Side-chain swaps in a nanobody against a Demequina M23 peptidase

An aspartate in a short helix marks the site on this target, an M23 family peptidase from Demequina: three consecutive residues of the starting nanobody converge on it, while most of the surrounding site is loops. Every structure and every effect on binding described here comes from computation, and none has been measured.

Target sequence: MGSRAAIATLVMAWTLLGGLTAEGSPGAMIAPLEPMRAVRLFAAPAQPWAAGHRGIDLRAAVGDPVRAPAGGVVMFAGPVVDRVVVTVDHGDGTVSSFEPVADPPAVGTAVSRGDPVGTVASVAGHCAPQVCLHWGVRVDGRYADPLDLLEGFGPVVLLPAP

Starting nanobody: QVQLVETGGGLVQTGGSLRLSCKASGRGFERYSMGWFRQAPGKERDFVAKIFRSNGLTTYADSVKGRFTISRDNASNMVYLLMNNLKPEDTAVYYCAAQLRGSPRFRLPSVYDYWGQGTQVTVSS

The predicted pose of the binder on its target:
């Protein structure tokens, strides 16, 4: 399909007809689940080949809607080993991935921020026997902490005493 | 909420190096992702580099990859841009910027909340 370049251009265009001002057009990334309850945080590996956690795990229930954190295009939606993974290309080298997902959208689907990209699947995930959704983010092919991309989230730090 | 002041600009010959510094004042510096942008005369403000707040991941515009290095020191509230192998095309006013709210569109100036006043870099032939 040669329409993705045209779709990306149109996503940036304002339209007065049909109220197509997408809620995701101005910038900020939202959490893929509401409420967002992280149960395992990002842990960059000390070396590229070393153990770590390449995303965050969010507390979930089976069937919870998974929402696109930002606008983009679904670039992958299908089984990987024993679970379905969905990947959304947000542009500028930023890609989200989600697992385990049921009822994923078709590859090539354009999404706006907040659009569903499936539901949390019943297949055992990273948190078994608990249910969670894994959200990974890559920037230029390298894993980033998804909390660094969320509006209003960041490490809570105390300022030095005066 | 944060004030940013750039230093280290100046005139340098092609192939030379400069290190820009950005001092942040105010609270909560470590909660910001930090970026460098540049603006040549008659051009829009262009992305140069970003360093993410939590794991120090860095990303660069294609035109500066391999030549420029962004870094930060949270203890001193400093951000740096080491610029090596400078070219006349690198001539611009360079701006330090702070981003509190995350976005996948972090190469756009509009997603940065605070800006310095800029420092001039001029690369002569």
């Amino acid at each position: 399909m040669g329409s993705r370049a045209a779709i990306a251009t149109l996503v940036m265009a304002w339209t007065l007809l049909g109220g197509l001002t997408a809620e995701g057009s101005p910038g900020a990334m939202i959490a893929p689940l509401e409420p967002m309850r992280a149960v395992r945080l990002f842990a960059a590996p000390a070396q590229p080949w070393a153990a770590g956690h390449r995303g965050i795990d969010l507390r979930a229930a089976v069937g919870d809607p998974v929402r696109a954190p930002a606008g983009g295009v679904v670039m992958f939606a299908g089984p990987v080993v024993d679970r379905v993974v969905v990947t959304v290309d947000h542009g500028d080298g930023t890609v989200s991935s989600f697992e385990p997902v049921a009822d994923p959208p078709a590859v090539g689907t354009a999404v706006s921020r907040g659009d569903p990209v499936g539901t949390v699947a019943s297949v055992a995930g990273h948190c078994a026997p608990q249910v969670c959704l894994h959200w990974g983010v890559r920037v230029d092919g390298r894993y980033a902490d998804p909390l660094d991309l969320l509006e209003g989230f960041g490490p809570v730090v105390l300022l030095p005493a005066p | 909420q944060v004030q940013l002041v750039e230093t280290g600009g100046g005139l340098v010959q092609t192939g030379g190096s400069l290190r820009l510094s950005c001092k942040a004042s105010g609270r909560g510096f470590e909660r910001y992702s930090m970026g460098w942008f540049r603006q040549a005369p008659g051009k829009e403000r262009d992305f140069v580099a970003k360093i993410f707040r939590s794991n120090g991941l860095t990303t660069y515009a294609d035109s500066v990859k391999g030549r420029f290095t962004i870094s930060r020191d949270n203890a001193s509230n400093m951000v740096y841009l080491l610029m090596n192998n400078l070219k006349p095309e690198d001539t611009a006013v360079y701006y330090c910027a702070a981003q509190l709210r995350g976005s996948p569109r972090f190469r756009l100036p509009s997603v940065y909340d605070y800006w310095g006043q800029g420092t001039q870099v001029t690369v002569s032939s």

Numbering is sequential along each chain and follows no antibody scheme. The binder's CDR2 loop meets that aspartate, target Asp148, through Phe52, Arg53 and Ser54. Its CDR3 loop lies against target Met29, Asp92, Val139 and their neighbours.

The first variant combines F106Y and R107A in CDR3, and predicted binding is much weaker. Binder Phe106 originally rests against target Val139, while Arg107 forms a salt bridge with target Asp140 and a hydrogen bond to the target Asp92 backbone. Alanine can make neither side-chain bond, but the variant cannot be placed reliably and the two effects are inseparable.

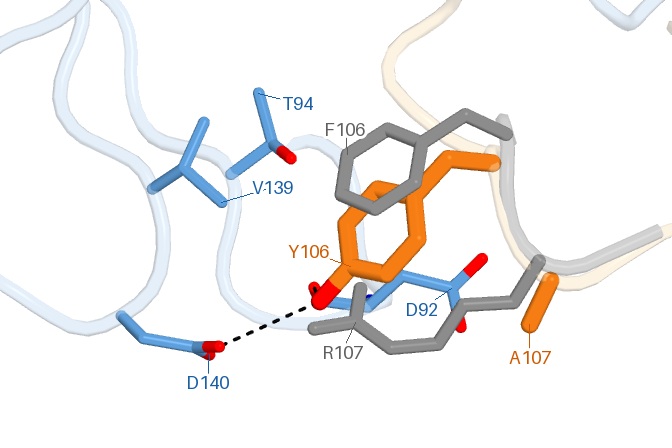
F106Y and R107A near target Asp92, Val139 and Asp140, with old side chains gray, new ones orange and target residues blue. Throughout, dashed lines are the polar contacts of just the one model drawn; the text follows the consensus of the predictions, so the two can differ.

M34F in CDR1 with L100R in CDR3 is predicted to be neutral. Neither side chain at binder position 34 steadily contacts the target, and Arg100 gives up only leucine's glancing contact with target Phe153. The starting nanobody remains the best design so far.

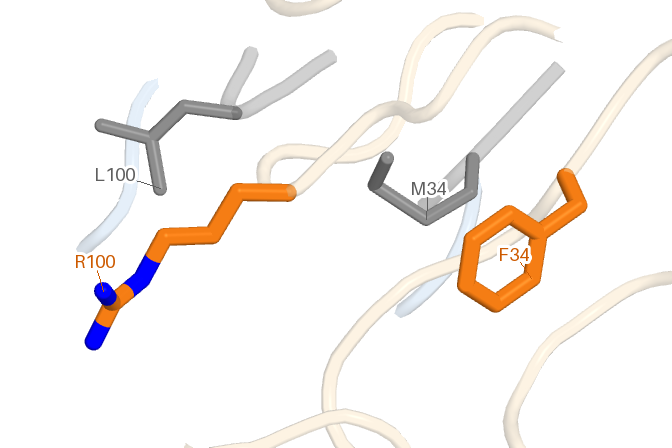
L100R and M34F, with no target residue close enough to be drawn.

With S54P and N55Q in CDR2, computed binding goes down. Binder Ser54 hydrogen-bonds to target Asp145 and Asp148, and Asn55 lies against target Phe42. The new arrangement is uncertain, but proline lacks both a hydroxyl and a backbone NH, which probably suits these carboxylates poorly.

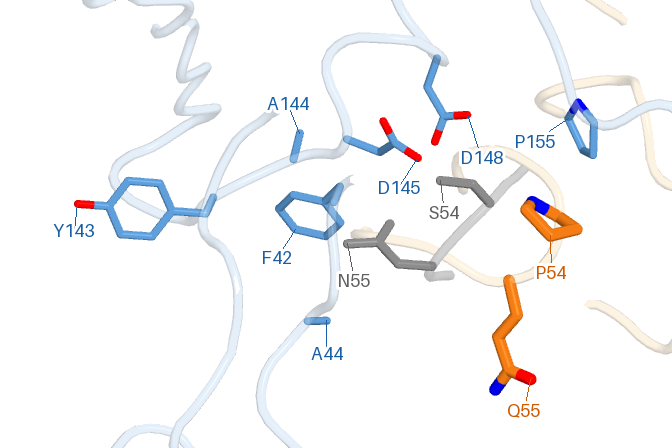
S54P and N55Q laid onto the earlier design's pose, near target Phe42, Asp145 and Asp148.

G102Y and F106W together are predicted to be strongly deleterious. Binder Gly102 makes a backbone-to-backbone hydrogen bond with target Met29, and Phe106 contacts target Val139. Extra bulk at either position could displace CDR3, although no dependable structure emerges to show this.

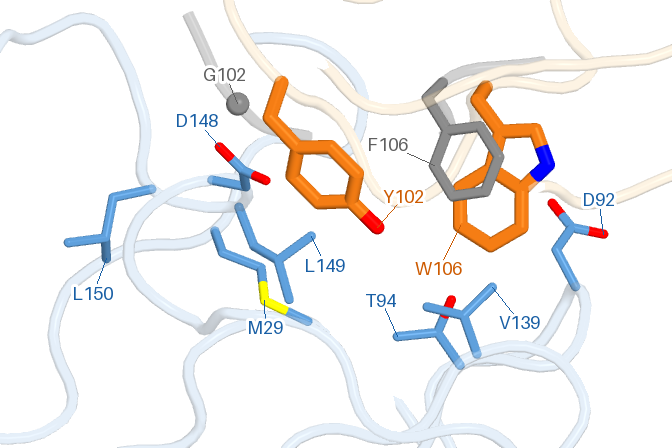
G102Y and F106W near target Met29, Val139 and Leu149.

Pairing T58S in CDR2 with G102R makes predicted binding weaker. Binder Thr58 bonds to target Arg142 through its backbone, which serine could also do. Suspicion therefore falls on replacing the glycine beside target Met29, though the new contacts are unresolved.

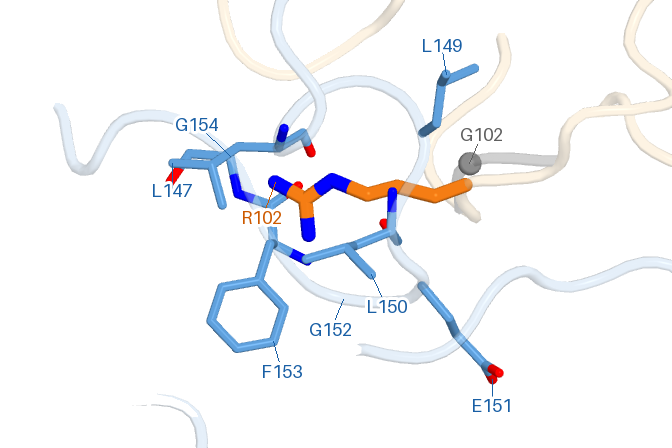
G102R laid onto the earlier design's pose, near target Leu149, Leu150 and Glu151.

For L57Y in CDR2 with S103Q in CDR3, computed binding goes down sharply. Binder Leu57 sits against target Arg142 and Ala144, and Ser103 hydrogen-bonds to the target Gly27 backbone. Both replacements are larger, but without a reliable model neither can be singled out.

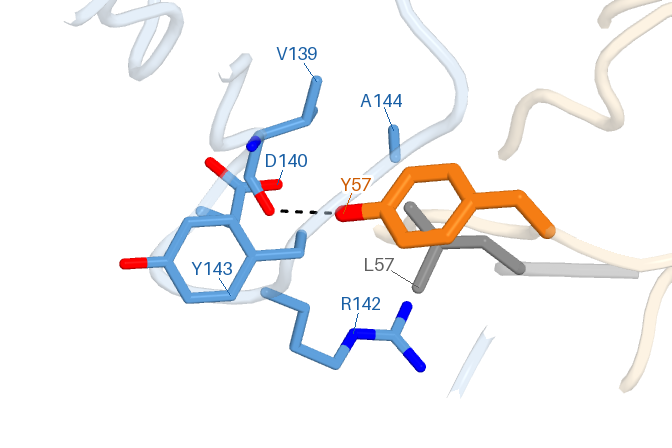
L57Y near target Val139, Arg142, Tyr143 and Ala144.

R107L alone is predicted to be deleterious. The variant's placement is uncertain, but leucine cannot reproduce arginine's bonds to target Asp140 and the Asp92 backbone. This acidic patch appears to favor a positively charged hydrogen-bond donor.

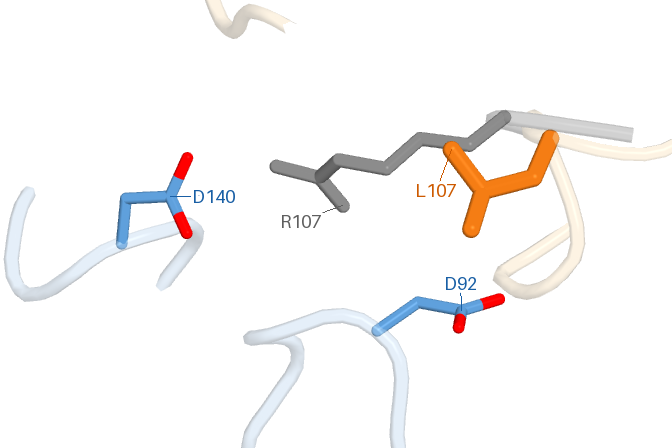
R107L near target Asp92 and Asp140.

When T58S is combined with G102N, predicted binding is much weaker. Whether the backbone bonds to target Arg142 and Met29 survive is unclear. Even a modest side chain at binder position 102 may be too much, though T58S could contribute.

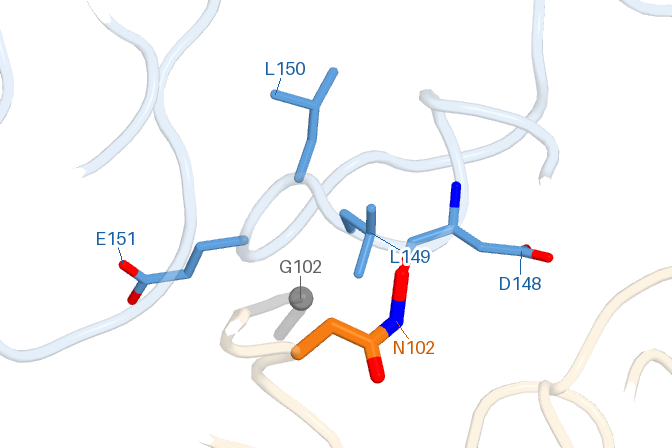
G102N near target Asp148, Leu149, Leu150 and Glu151.

With G102L by itself, computed binding goes down. The complex is again poorly defined, but this time the loss belongs to the glycine swap. Glycine probably permits a close approach to target Met29, or a backbone shape, that larger residues hinder. The best design so far is still the starting one.

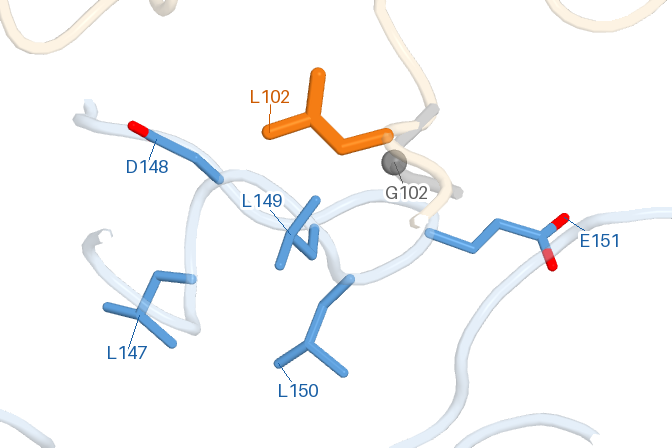
G102L laid onto the earlier design's pose, near target Leu147, Leu149 and Leu150.

N55W together with F106Y is predicted to be beneficial. Where binder Asn55 touched only target Phe42, the broad tryptophan ring also covers target Ala43, Ala44 and Asp145. Binder Tyr106 keeps the contact with target Val139 and adds hydrogen bonds to target Asp140 and the Asp92 backbone. Elsewhere, binder Arg105 gains a salt bridge with target Asp92, while Phe52 loses contact with target Leu149. Neither swap can be credited alone, and both are carried forward.

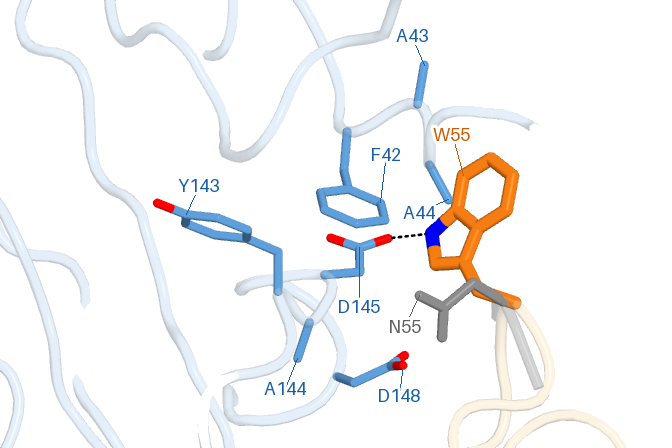
N55W near target Phe42, Ala43, Ala44 and Asp145.

On this new background, Y106R makes predicted binding much weaker. Tyrosine offered a ring to target Val139 and hydrogen bonds to target Asp92 and Asp140, whereas the arginine variant finds no convincing position. Despite the nearby acids, this spot seems to need an aromatic ring more than a positive charge.

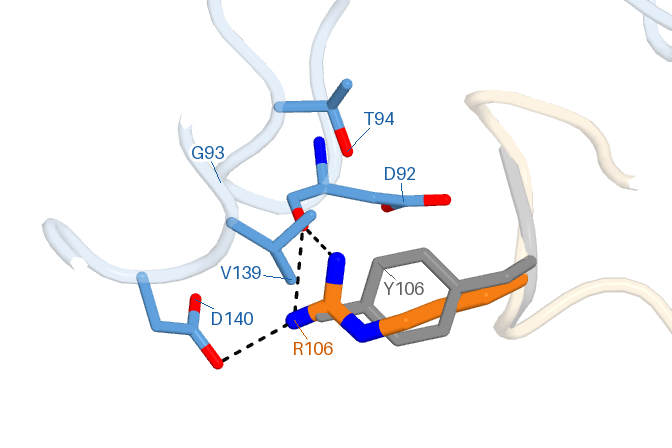
Y106R near target Asp92, Thr94, Val139 and Asp140.

The CDR3 swap L108Y is predicted to be deleterious. Binder Leu108 has no consistent partner on the target, and tyrosine only grazes target Asp92, so the contacts do not explain the loss.

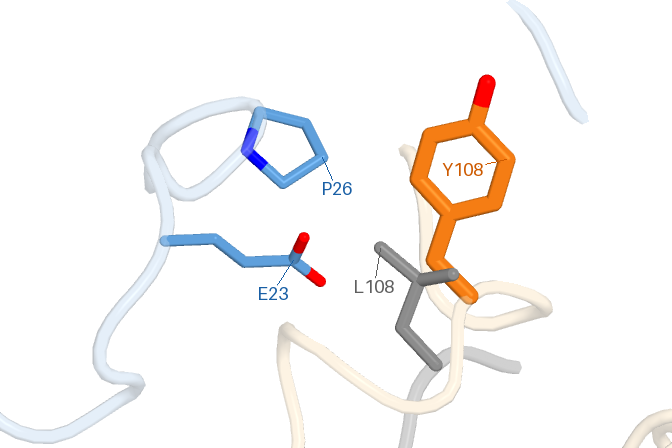
L108Y near target Glu23 and Pro26.

With L100I and R105Y, computed binding goes down steeply. Binder Leu100 only brushes target Gly152, whereas Arg105 lies against target Gly91 and pairs its charge with target Asp92. Losing that salt bridge is a plausible cause, but the swaps are not separated and the new geometry is uncertain.

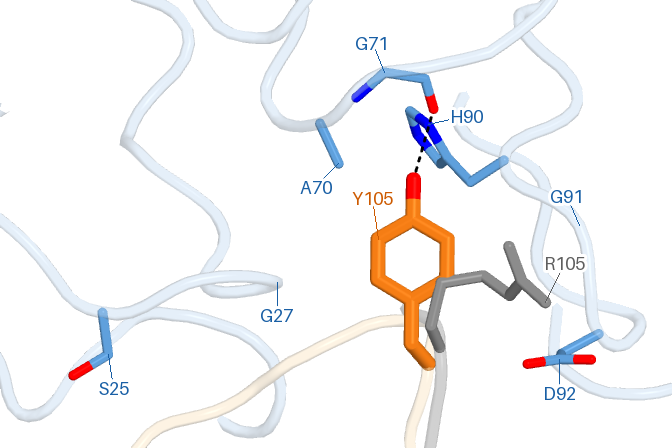
R105Y near target His90, Gly91 and Asp92.

L57F and P104I together make predicted binding stronger. Binder Phe57 keeps leucine's contacts with target Arg142 and Ala144 and extends to target Val139 and Tyr143. In CDR3, Ile104 stays against target Met29 and Thr94 but gives up proline's contacts with target Ala70 and His90 and its backbone bond to Thr94. It gains a backbone hydrogen bond with target Gly27, plausibly through the NH that proline lacks. Binder Phe52, Arg105 and Tyr106 lose their packing against target Val139, Gly91 and Asp92, respectively. Both swaps enter the best design so far, with their individual shares unknown.

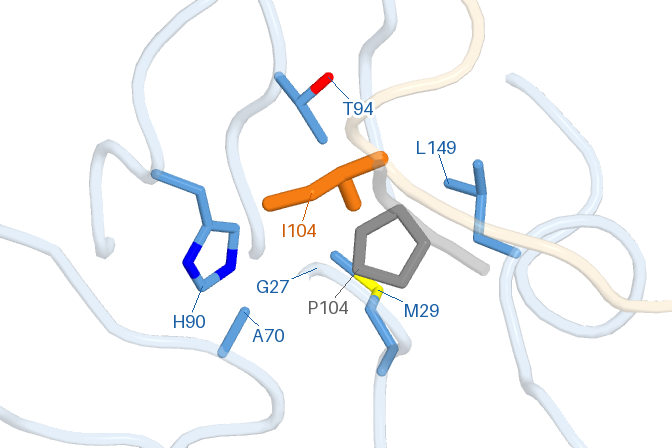
P104I near target Gly27, Met29, His90 and Thr94.

Y106F, which restores the starting residue, is predicted to be strongly beneficial. By this stage the tyrosine's only steady contact is with target Val139, and phenylalanine keeps it. Binder Ile104 now reaches target His90, and Arg107 regains its hydrogen bond to the target Asp92 backbone. Removing a hydroxyl that no longer has a partner may let CDR3 settle more closely. The swap is kept.

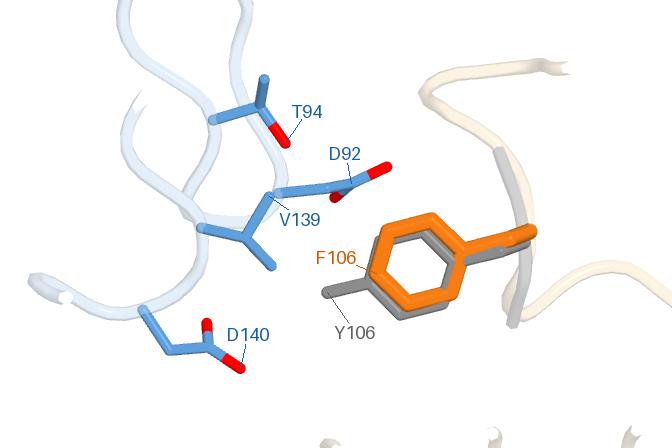
Y106F near target Asp92, Thr94, Val139 and Asp140.

R105K leaves computed binding essentially unchanged. Lysine preserves the salt bridge with target Asp92 and the contact with target Pro26, though not the one with target Gly27, and binder Arg101 loses a salt bridge with target Glu151. Either positive side chain seems adequate, and the best design so far retains arginine.

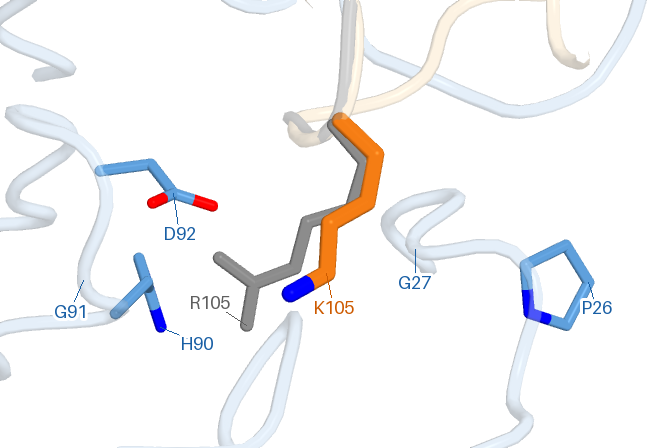
R105K near target Pro26, Gly27 and Asp92.

With T59V in CDR2 and S103N in CDR3, computed binding goes up. Binder Asn103 keeps the hydrogen bond that serine now makes to the target Pro26 backbone, adds one to target Ser25 and rests against target Gly27. Binder Val59 trades threonine's hydrogen bond to target Asp140 for faint contacts with target Val139, Asp140 and Arg142, and the salt bridge from binder Arg101 to target Glu151 is lost. The contacts suggest that asparagine drives the gain, but no variant isolates it. Both swaps are kept.

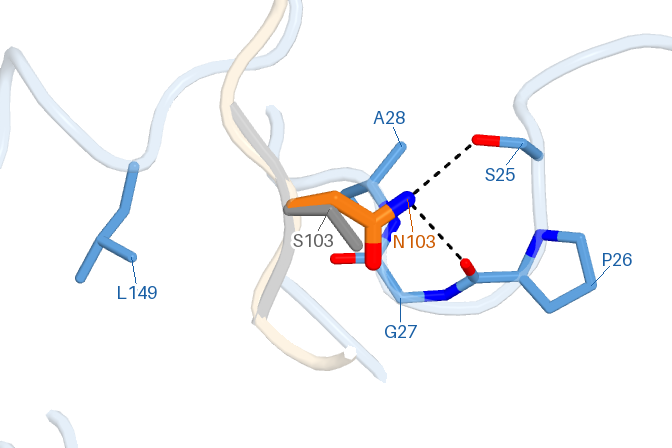
S103N near target Ser25, Pro26 and Gly27.

This variant is the best overall, differing from the start by N55W, L57F, T59V, S103N and P104I. Its predicted binding is much stronger than that of the starting nanobody, and its interface is modelled with confidence.

Final nanobody: QVQLVETGGGLVQTGGSLRLSCKASGRGFERYSMGWFRQAPGKERDFVAKIFRSWGFTVYADSVKGRFTISRDNASNMVYLLMNNLKPEDTAVYYCAAQLRGNIRFRLPSVYDYWGQGTQVTVSS

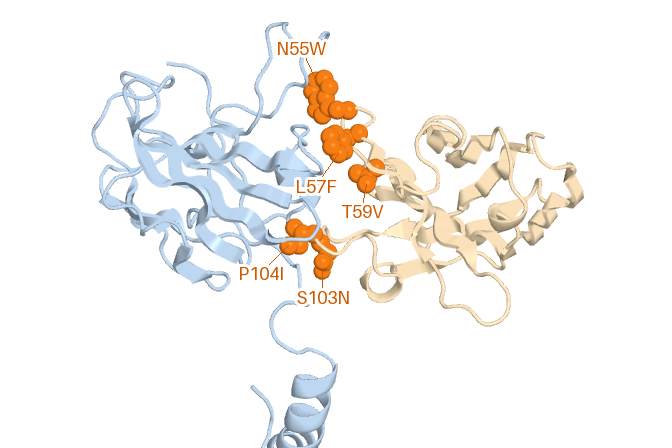
The whole final complex, with the target pale blue, the binder pale orange and the side chains that differ from the start as orange spheres.

In CDR2, the predictions favor polar anchors beside aromatic rings. Binder Arg53 and Ser54 supply charge and hydrogen bonds to target Asp148, with Phe52 alongside. Trp55 covers target Phe42 to Ala44, Phe57 spans target Val139 and Arg142 to Ala144, and the Thr58 backbone bonds to target Arg142. Support for the new residues at binder positions 55, 57, 59, 103 and 104 comes only from paired swaps.

In CDR3, the predictions favor glycine at 102, a compact hydrogen-bonding residue such as asparagine at 103, a hydrophobic residue with a backbone NH at 104, and phenylalanine at 106. Positive side chains, arginine or lysine at 105 and arginine at 107, suit the acidic patch of target Asp92 and Asp140. Single swaps argue against leucine at binder position 102 or 107, arginine at 106 and tyrosine at 108, and against tyrosine at 106 once Phe57 and Ile104 are present. Paired swaps add less certain warnings against proline at 54, tyrosine at 57, other side chains at 102, glutamine at 103, loss of the charge at 105 and tryptophan at 106.